Student: The target ends in a leucine. What does the nanobody do with it?

Tutor: In the starting model, it packs against that side chain and hydrogen-bonds to its backbone. The target is a CENP-V/GFA domain-containing protein from leotiomyceta. All structures and binding outcomes here are computed estimates, and none has been measured.

Student: The target sequence is: MLGSGNHVCGNVSFVFSGEPAMTALCHCMDCQKWSGSAFSSNVAVPTAQFSVTKGLPRNPETGPELEFLAKNIVFSFVVPEGMPGITQIKTGSLQETNIPIAAEIFVTRRREYVSPVAGAIQASEML

The starting nanobody is: DVQLQASGGGSVQAGGSLRLSCVASQNVSKMLALGWYRQVPGSQRERVALILNKHEFYAGSVEGRFTISRDNAKNSIYLQMNNLKPEDSAVYYCRAVYPRSYWGQGTQVTVSS

Folding the sequences together gives this model.
Amino acid sequence: MLGSGNHVCGNVSFVFSGEPAMTALCHCMDCQKWSGSAFSSNVAVPTAQFSVTKGLPRNPETGPELEFLAKNIVFSFVVPEGMPGITQIKTGSLQETNIPIAAEIFVTRRREYVSPVAGAIQASEML
Amino acid sequence: DVQLQASGGGSVQAGGSLRLSCVASQNVSKMLALGWYRQVPGSQRERVALILNKHEFYAGSVEGRFTISRDNAKNSIYLQMNNLKPEDSAVYYCRAVYPRSYWGQGTQVTVSS
Repeated sequence: MLGSGNHVCGNVSFVFSGEPAMTALCHCMDCQKWSGSAFSSNVAVPTAQFSVTKGLPRNPETGPELEFLAKNIVFSFVVPEGMPGITQIKTGSLQETNIPIAAEIFVTRRREYVSPVAGAIQASEML
Repeated sequence: DVQLQASGGGSVQAGGSLRLSCVASQNVSKMLALGWYRQVPGSQRERVALILNKHEFYAGSVEGRFTISRDNAKNSIYLQMNNLKPEDSAVYYCRAVYPRSYWGQGTQVTVSS
């Protein structure tokens, strides 16, 4: 098992295993507005390697049905409807603090006070 | 710059199969992401299949029917499409990211009832 995390409210906890499929900062304007910050920070993992360990009662057949579309809830993780095999975890919700960033996306929107992450691939568009 | 040449589209009856190919002008093993997307006129381009690192991901509507793969020796990306349905009809685009996004020209898939 490689990682764990929780929402700040304490009501949702989760774990994931294996290597992340991607670790990325997103500088797009939507992410800036949502986060109230210069960017969002994300770890993408296969949904099969992700489990909710504390939280909402769910239909057992669907697993974690934690679609956090509201601003305050989206900060933990998201399973995109279009790609249900991916769970995107907001890195601020993780217990682990030293996860390397592999890429930055929408870098043309990077705020001027933020330097590029050394070694990360710099992309102008979404992956 | 990376150039991508997509091929393999065509017309097929429902239940049939097609294999799309996309040849890249540069080494696909170095790409941050590889994928196939599709678009029906008047709609947004939809992500169909994605390779990130060593993992493959699929849209729910194609899970179990489509398989994305790559052949690093041939600098190629494939999409095997089985049990095709009329709603799979679209222009299919391959994509490679390194560091910017490069798109193939598209190949039409038409599935008849």

Numbering is sequential along each chain, without an antibody scheme. Is predicted binding stronger or weaker with R100→Q in the binder's CDR3?

Tutor: Neither; about equal. Both side chains only graze the target's S124, so the charge seems to matter little. The starting design remains the running best.

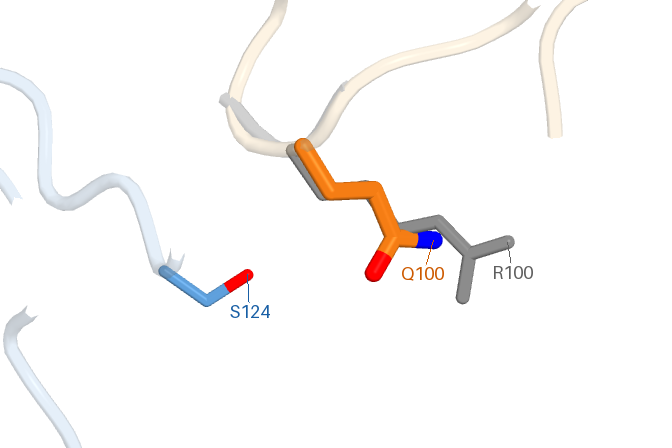
R100→Q near the target's S124, with the old side chain gray, the new one orange and target residues blue. Dashes in these pictures mark polar contacts in a single prediction; only those that persist from model to model count as bonds in the text.

Student: Does H55→Y, in CDR2, improve predicted binding?

Tutor: Yes, greatly. Histidine rests against the target's A21 and P46. Tyrosine keeps both, packs against E19 and hydrogen-bonds to its backbone, while the binder's L50 picks up the target's P80. The longer reach may help, though that is an inference. This candidate becomes the running best.

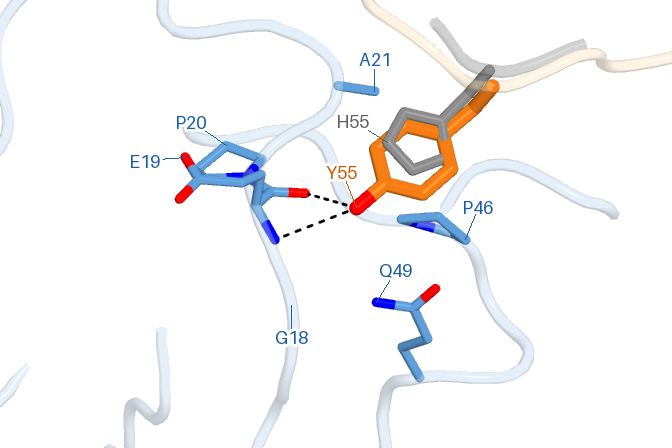
H55→Y beside the target's E19, A21 and P46.

Student: How would you classify K30→N, in CDR1?

Tutor: Neutral in the predictions. Neither residue makes lasting contact with the target. The binder's R47 and L50 lose the target's P80, at no evident cost. The running best stays.

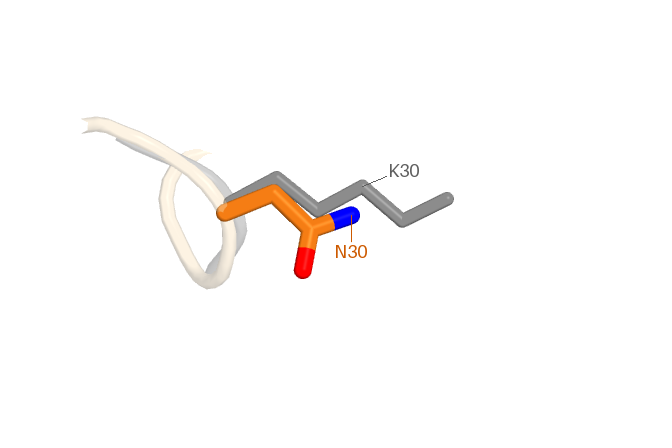
K30→N, with no target residue close enough to draw.

Student: Stronger or weaker with Y98→H, in CDR3?

Tutor: Predicted binding is about equal, so the swap is dropped. Tyrosine packs against the target's I121 and histidine merely brushes it, suggesting this contact contributes little.

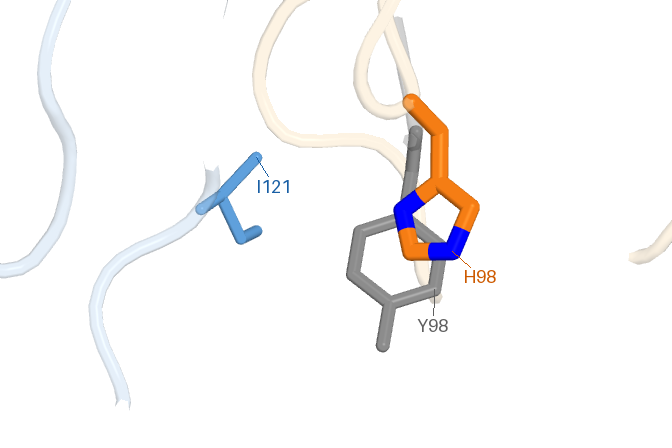
Y98→H beside the target's I121.

Student: Does Y55→L make the nanobody bind better?

Tutor: No, it is predicted to bind far worse, so tyrosine stays. Leucine has no side-chain group that could hydrogen-bond to the target's E19, but this candidate has no reliable modelled pose, leaving the cause uncertain.

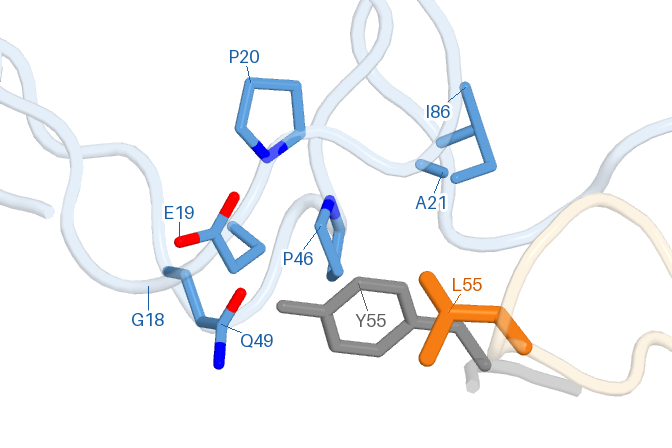
Y55→L near the target's E19, A21 and P46.

Student: Where does S101→H, in CDR3, fall?

Tutor: It is predicted to be neutral and isn't kept. Serine hydrogen-bonds to the target's E125. Histidine bonds to that residue's backbone and packs against it and A123. Binder contacts with the target's P80 and M83 lapse elsewhere, perhaps offsetting the gain.

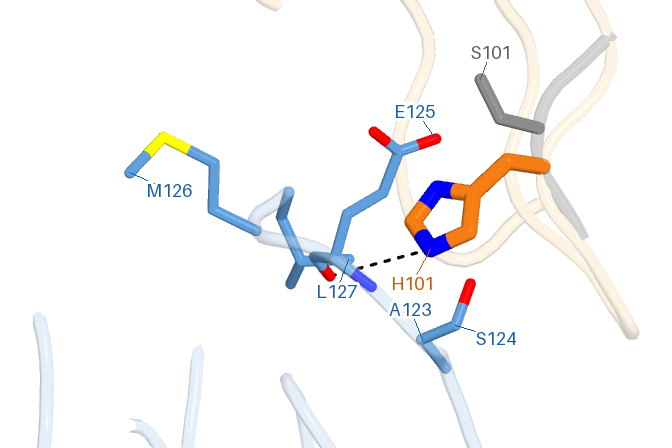
S101→H beside the target's A123 and E125.

Student: Is binding stronger or weaker with P99→T, in the same loop?

Tutor: Stronger, the prediction says. Proline hardly reaches the target's I121 and Q122. Threonine packs against Q122, and its backbone hydrogen-bonds with S124. Proline lacks a backbone NH and restricts a loop's shape, so removing it plausibly lets CDR3 pair with the target's tail. The binder's A33 also gains contact with the terminal leucine, L127. The running best now carries Y55 and T99.

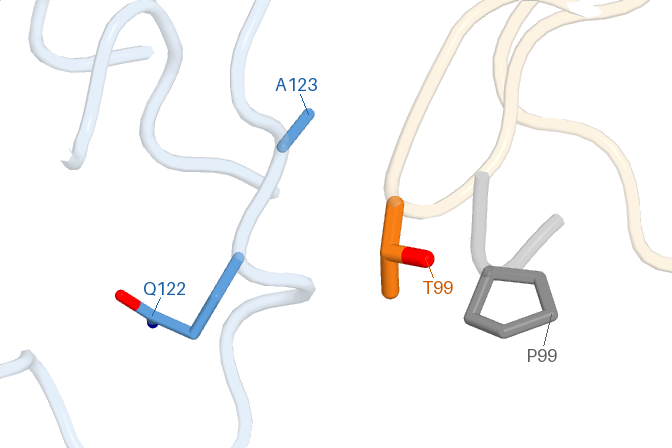
P99→T beside the target's Q122 and A123.

Student: Does L32→E, in CDR1, help?

Tutor: No, predicted binding falls, and leucine stays. It sits against the target's M22, A103, I121 and L127, whereas glutamate keeps only I121. A charged group probably suits this greasy patch poorly. The salt bridge from the binder's K54 to the target's E19 also disappears.

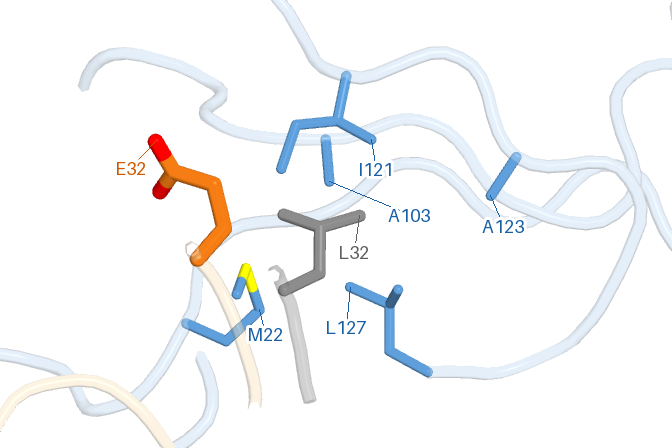
L32→E among the target's M22, A103, I121 and L127.

Student: How would you class S101→A?

Tutor: As affinity-enhancing, by prediction. The serine hydroxyl is gone, but alanine packs against the target's E125 and hydrogen-bonds to it through its own backbone. The binder's R95 loses its salt bridge with E125 and gains a bond to the backbone of L127. A small side chain may let the tail settle more comfortably. A101 joins the running best.

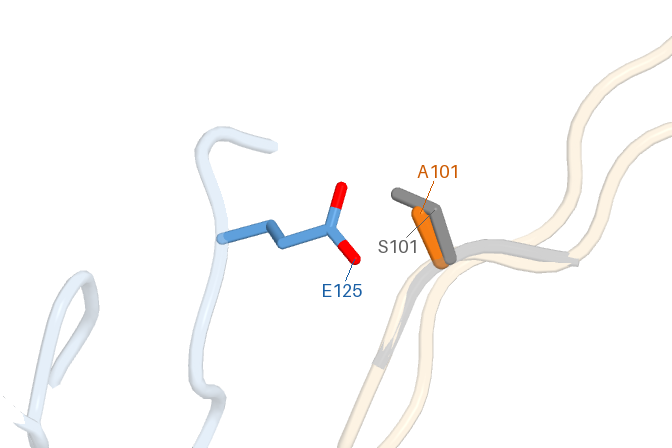
S101→A beside the target's E125.

Student: Stronger or weaker with F57→N, in CDR2?

Tutor: Much weaker in the prediction, so phenylalanine stays. Its ring lies against the target's A21, P46, G85 and I86, while asparagine only skims the stretch from M83 to I86. A small polar group probably cannot cover that largely nonpolar surface. The binder's R47 also loses its bond to the target's L127 backbone and makes one to G82.

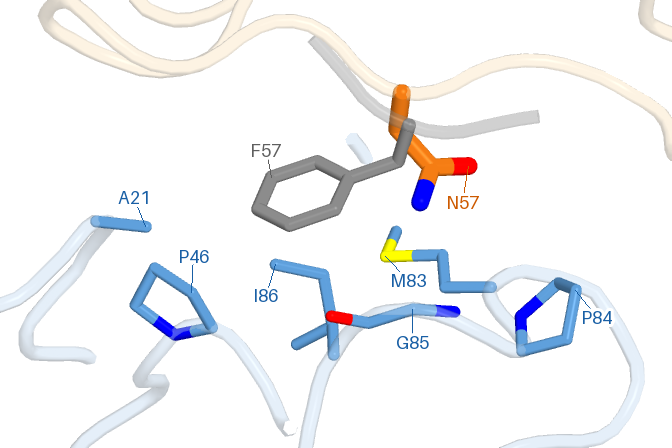
F57→N near the target's A21, P46, G85 and I86.

Student: Does V97→L, in CDR3, improve things?

Tutor: No, predicted binding stays about the same, and valine is retained. Leucine keeps the packing on the target's L127 and adds A123, but the binder's R95 loses its bond to the L127 backbone. The changes may cancel.

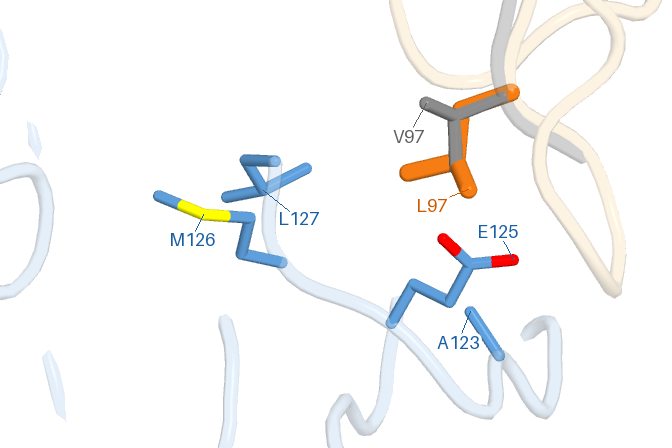
V97→L beside the target's A123 and L127.

Student: How does Y98→H classify now that T99 and A101 are present?

Tutor: Neutral again in the predictions, so it isn't adopted. This time histidine packs against the target's I121 as tyrosine does, and either ring seems adequate.

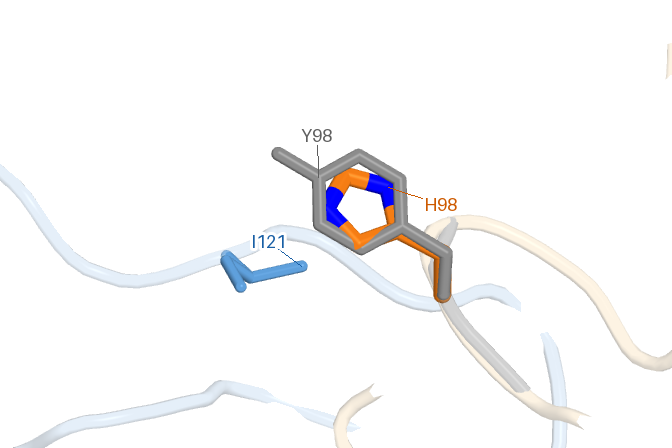
Y98→H next to the target's I121.

Student: Is binding stronger or weaker with Y55→N?

Tutor: Neither; it is predicted to be about equal, and tyrosine remains. Asparagine keeps only the target's A21, and the binder's N53 loses its hydrogen bonds to E19 and P20, though L52 gains contact with the target's L127. The contacts don't explain why so much loss is tolerated. Histidine and leucine fared far worse than tyrosine, but that was before the CDR3 swaps.

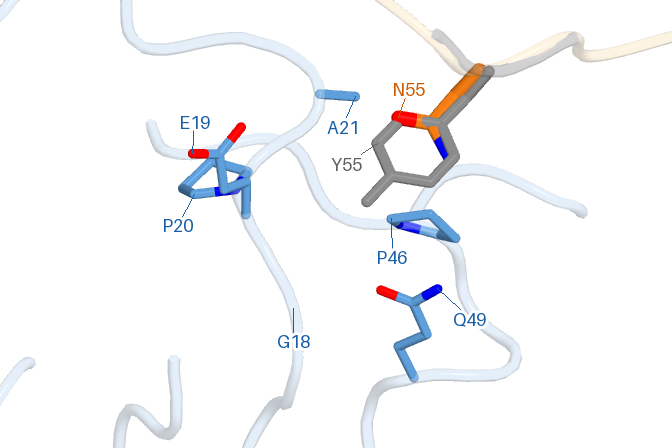
Y55→N near the target's E19, A21 and P46.

Student: Does L32→I give better binding?

Tutor: No, the prediction is about unchanged, so the running best stands. Isoleucine loses the target's A103 but keeps I121 and L127, and the binder's R95 regains its salt bridge with E125. Set beside glutamate, this suggests that being hydrophobic matters more here than exact shape.

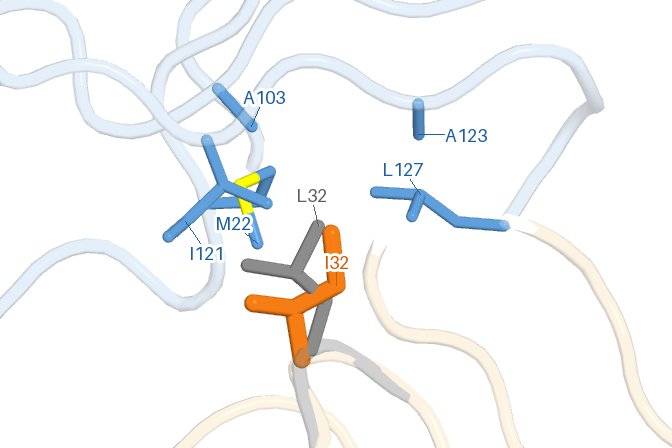
L32→I near the target's A103, I121 and L127.

Student: What is the verdict on Y98→L?

Tutor: Predicted to be neutral, and not carried forward. Leucine takes over the packing against the target's I121, so an aromatic ring appears unnecessary.

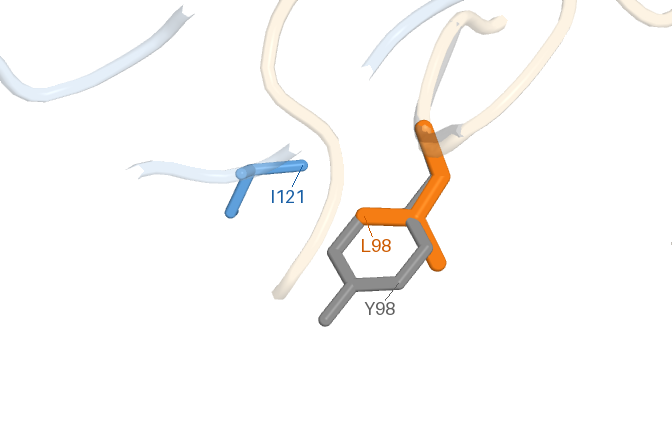
Y98→L beside the target's I121.

Student: Stronger or weaker with L52→F, in CDR2?

Tutor: Far weaker, as computed, so leucine stays. It packs against the target's A21, and a bulkier ring may not fit there. That is tentative, because the phenylalanine candidate yields no trustworthy pose.

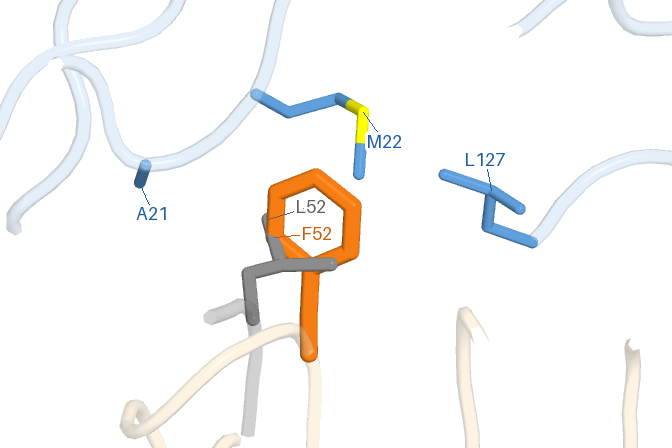
L52→F near the target's A21, M22 and L127.

Student: Does V97→I improve binding?

Tutor: No, predicted binding drops sharply, and valine stays. Isoleucine still touches the target's L127, but the binder's A33 loses that residue and R95 loses its bond to the M126 backbone. Since leucine was tolerated, size alone isn't the explanation. Isoleucine's extra carbon, on a side chain branched close to the backbone, may nudge the tail out of place.

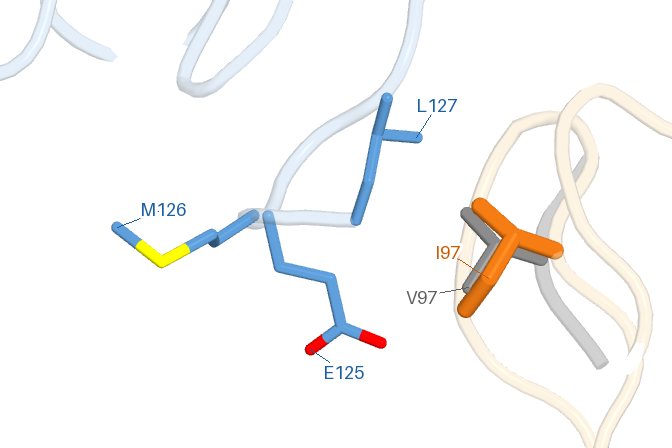
V97→I beside the target's M126 and L127.

Student: Which design is best overall?

Tutor: The one with H55→Y, P99→T and S101→A. Its modelled interface is confident, and it is predicted to bind far better than the start.

Its sequence is: DVQLQASGGGSVQAGGSLRLSCVASQNVSKMLALGWYRQVPGSQRERVALILNKYEFYAGSVEGRFTISRDNAKNSIYLQMNNLKPEDSAVYYCRAVYTRAYWGQGTQVTVSS

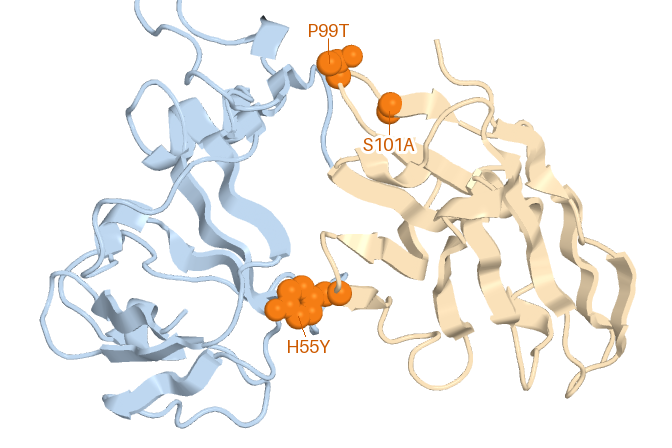
The final complex, with the target pale blue, the binder pale orange and side chains that differ from the start as orange spheres.

Student: So what does this target want from a binder?

Tutor: The predictions favor gripping its tail from several sides. The binder's L32, A33 and V97 pack around the target's L127, while R47 and R95 hydrogen-bond to the backbone of the last residues. Position 32 suits leucine or isoleucine, and 97 suits valine or leucine. Threonine at 99 and alanine at 101 are favored, each using its backbone to bond with the tail.

CDR2 covers the patch around the target's E19, A21, P46 and I86. There the predictions favor leucine at binder position 52, phenylalanine at 57 and tyrosine at 55, although asparagine matches tyrosine once CDR3 is improved. The binder's N53 and K54 supply polar partners for E19.

Binder positions 30, 98 and 100 tolerate the swaps tried. The predictions argue against glutamate at 32, phenylalanine at 52, leucine or histidine at 55, asparagine at 57, isoleucine at 97 and proline at 99.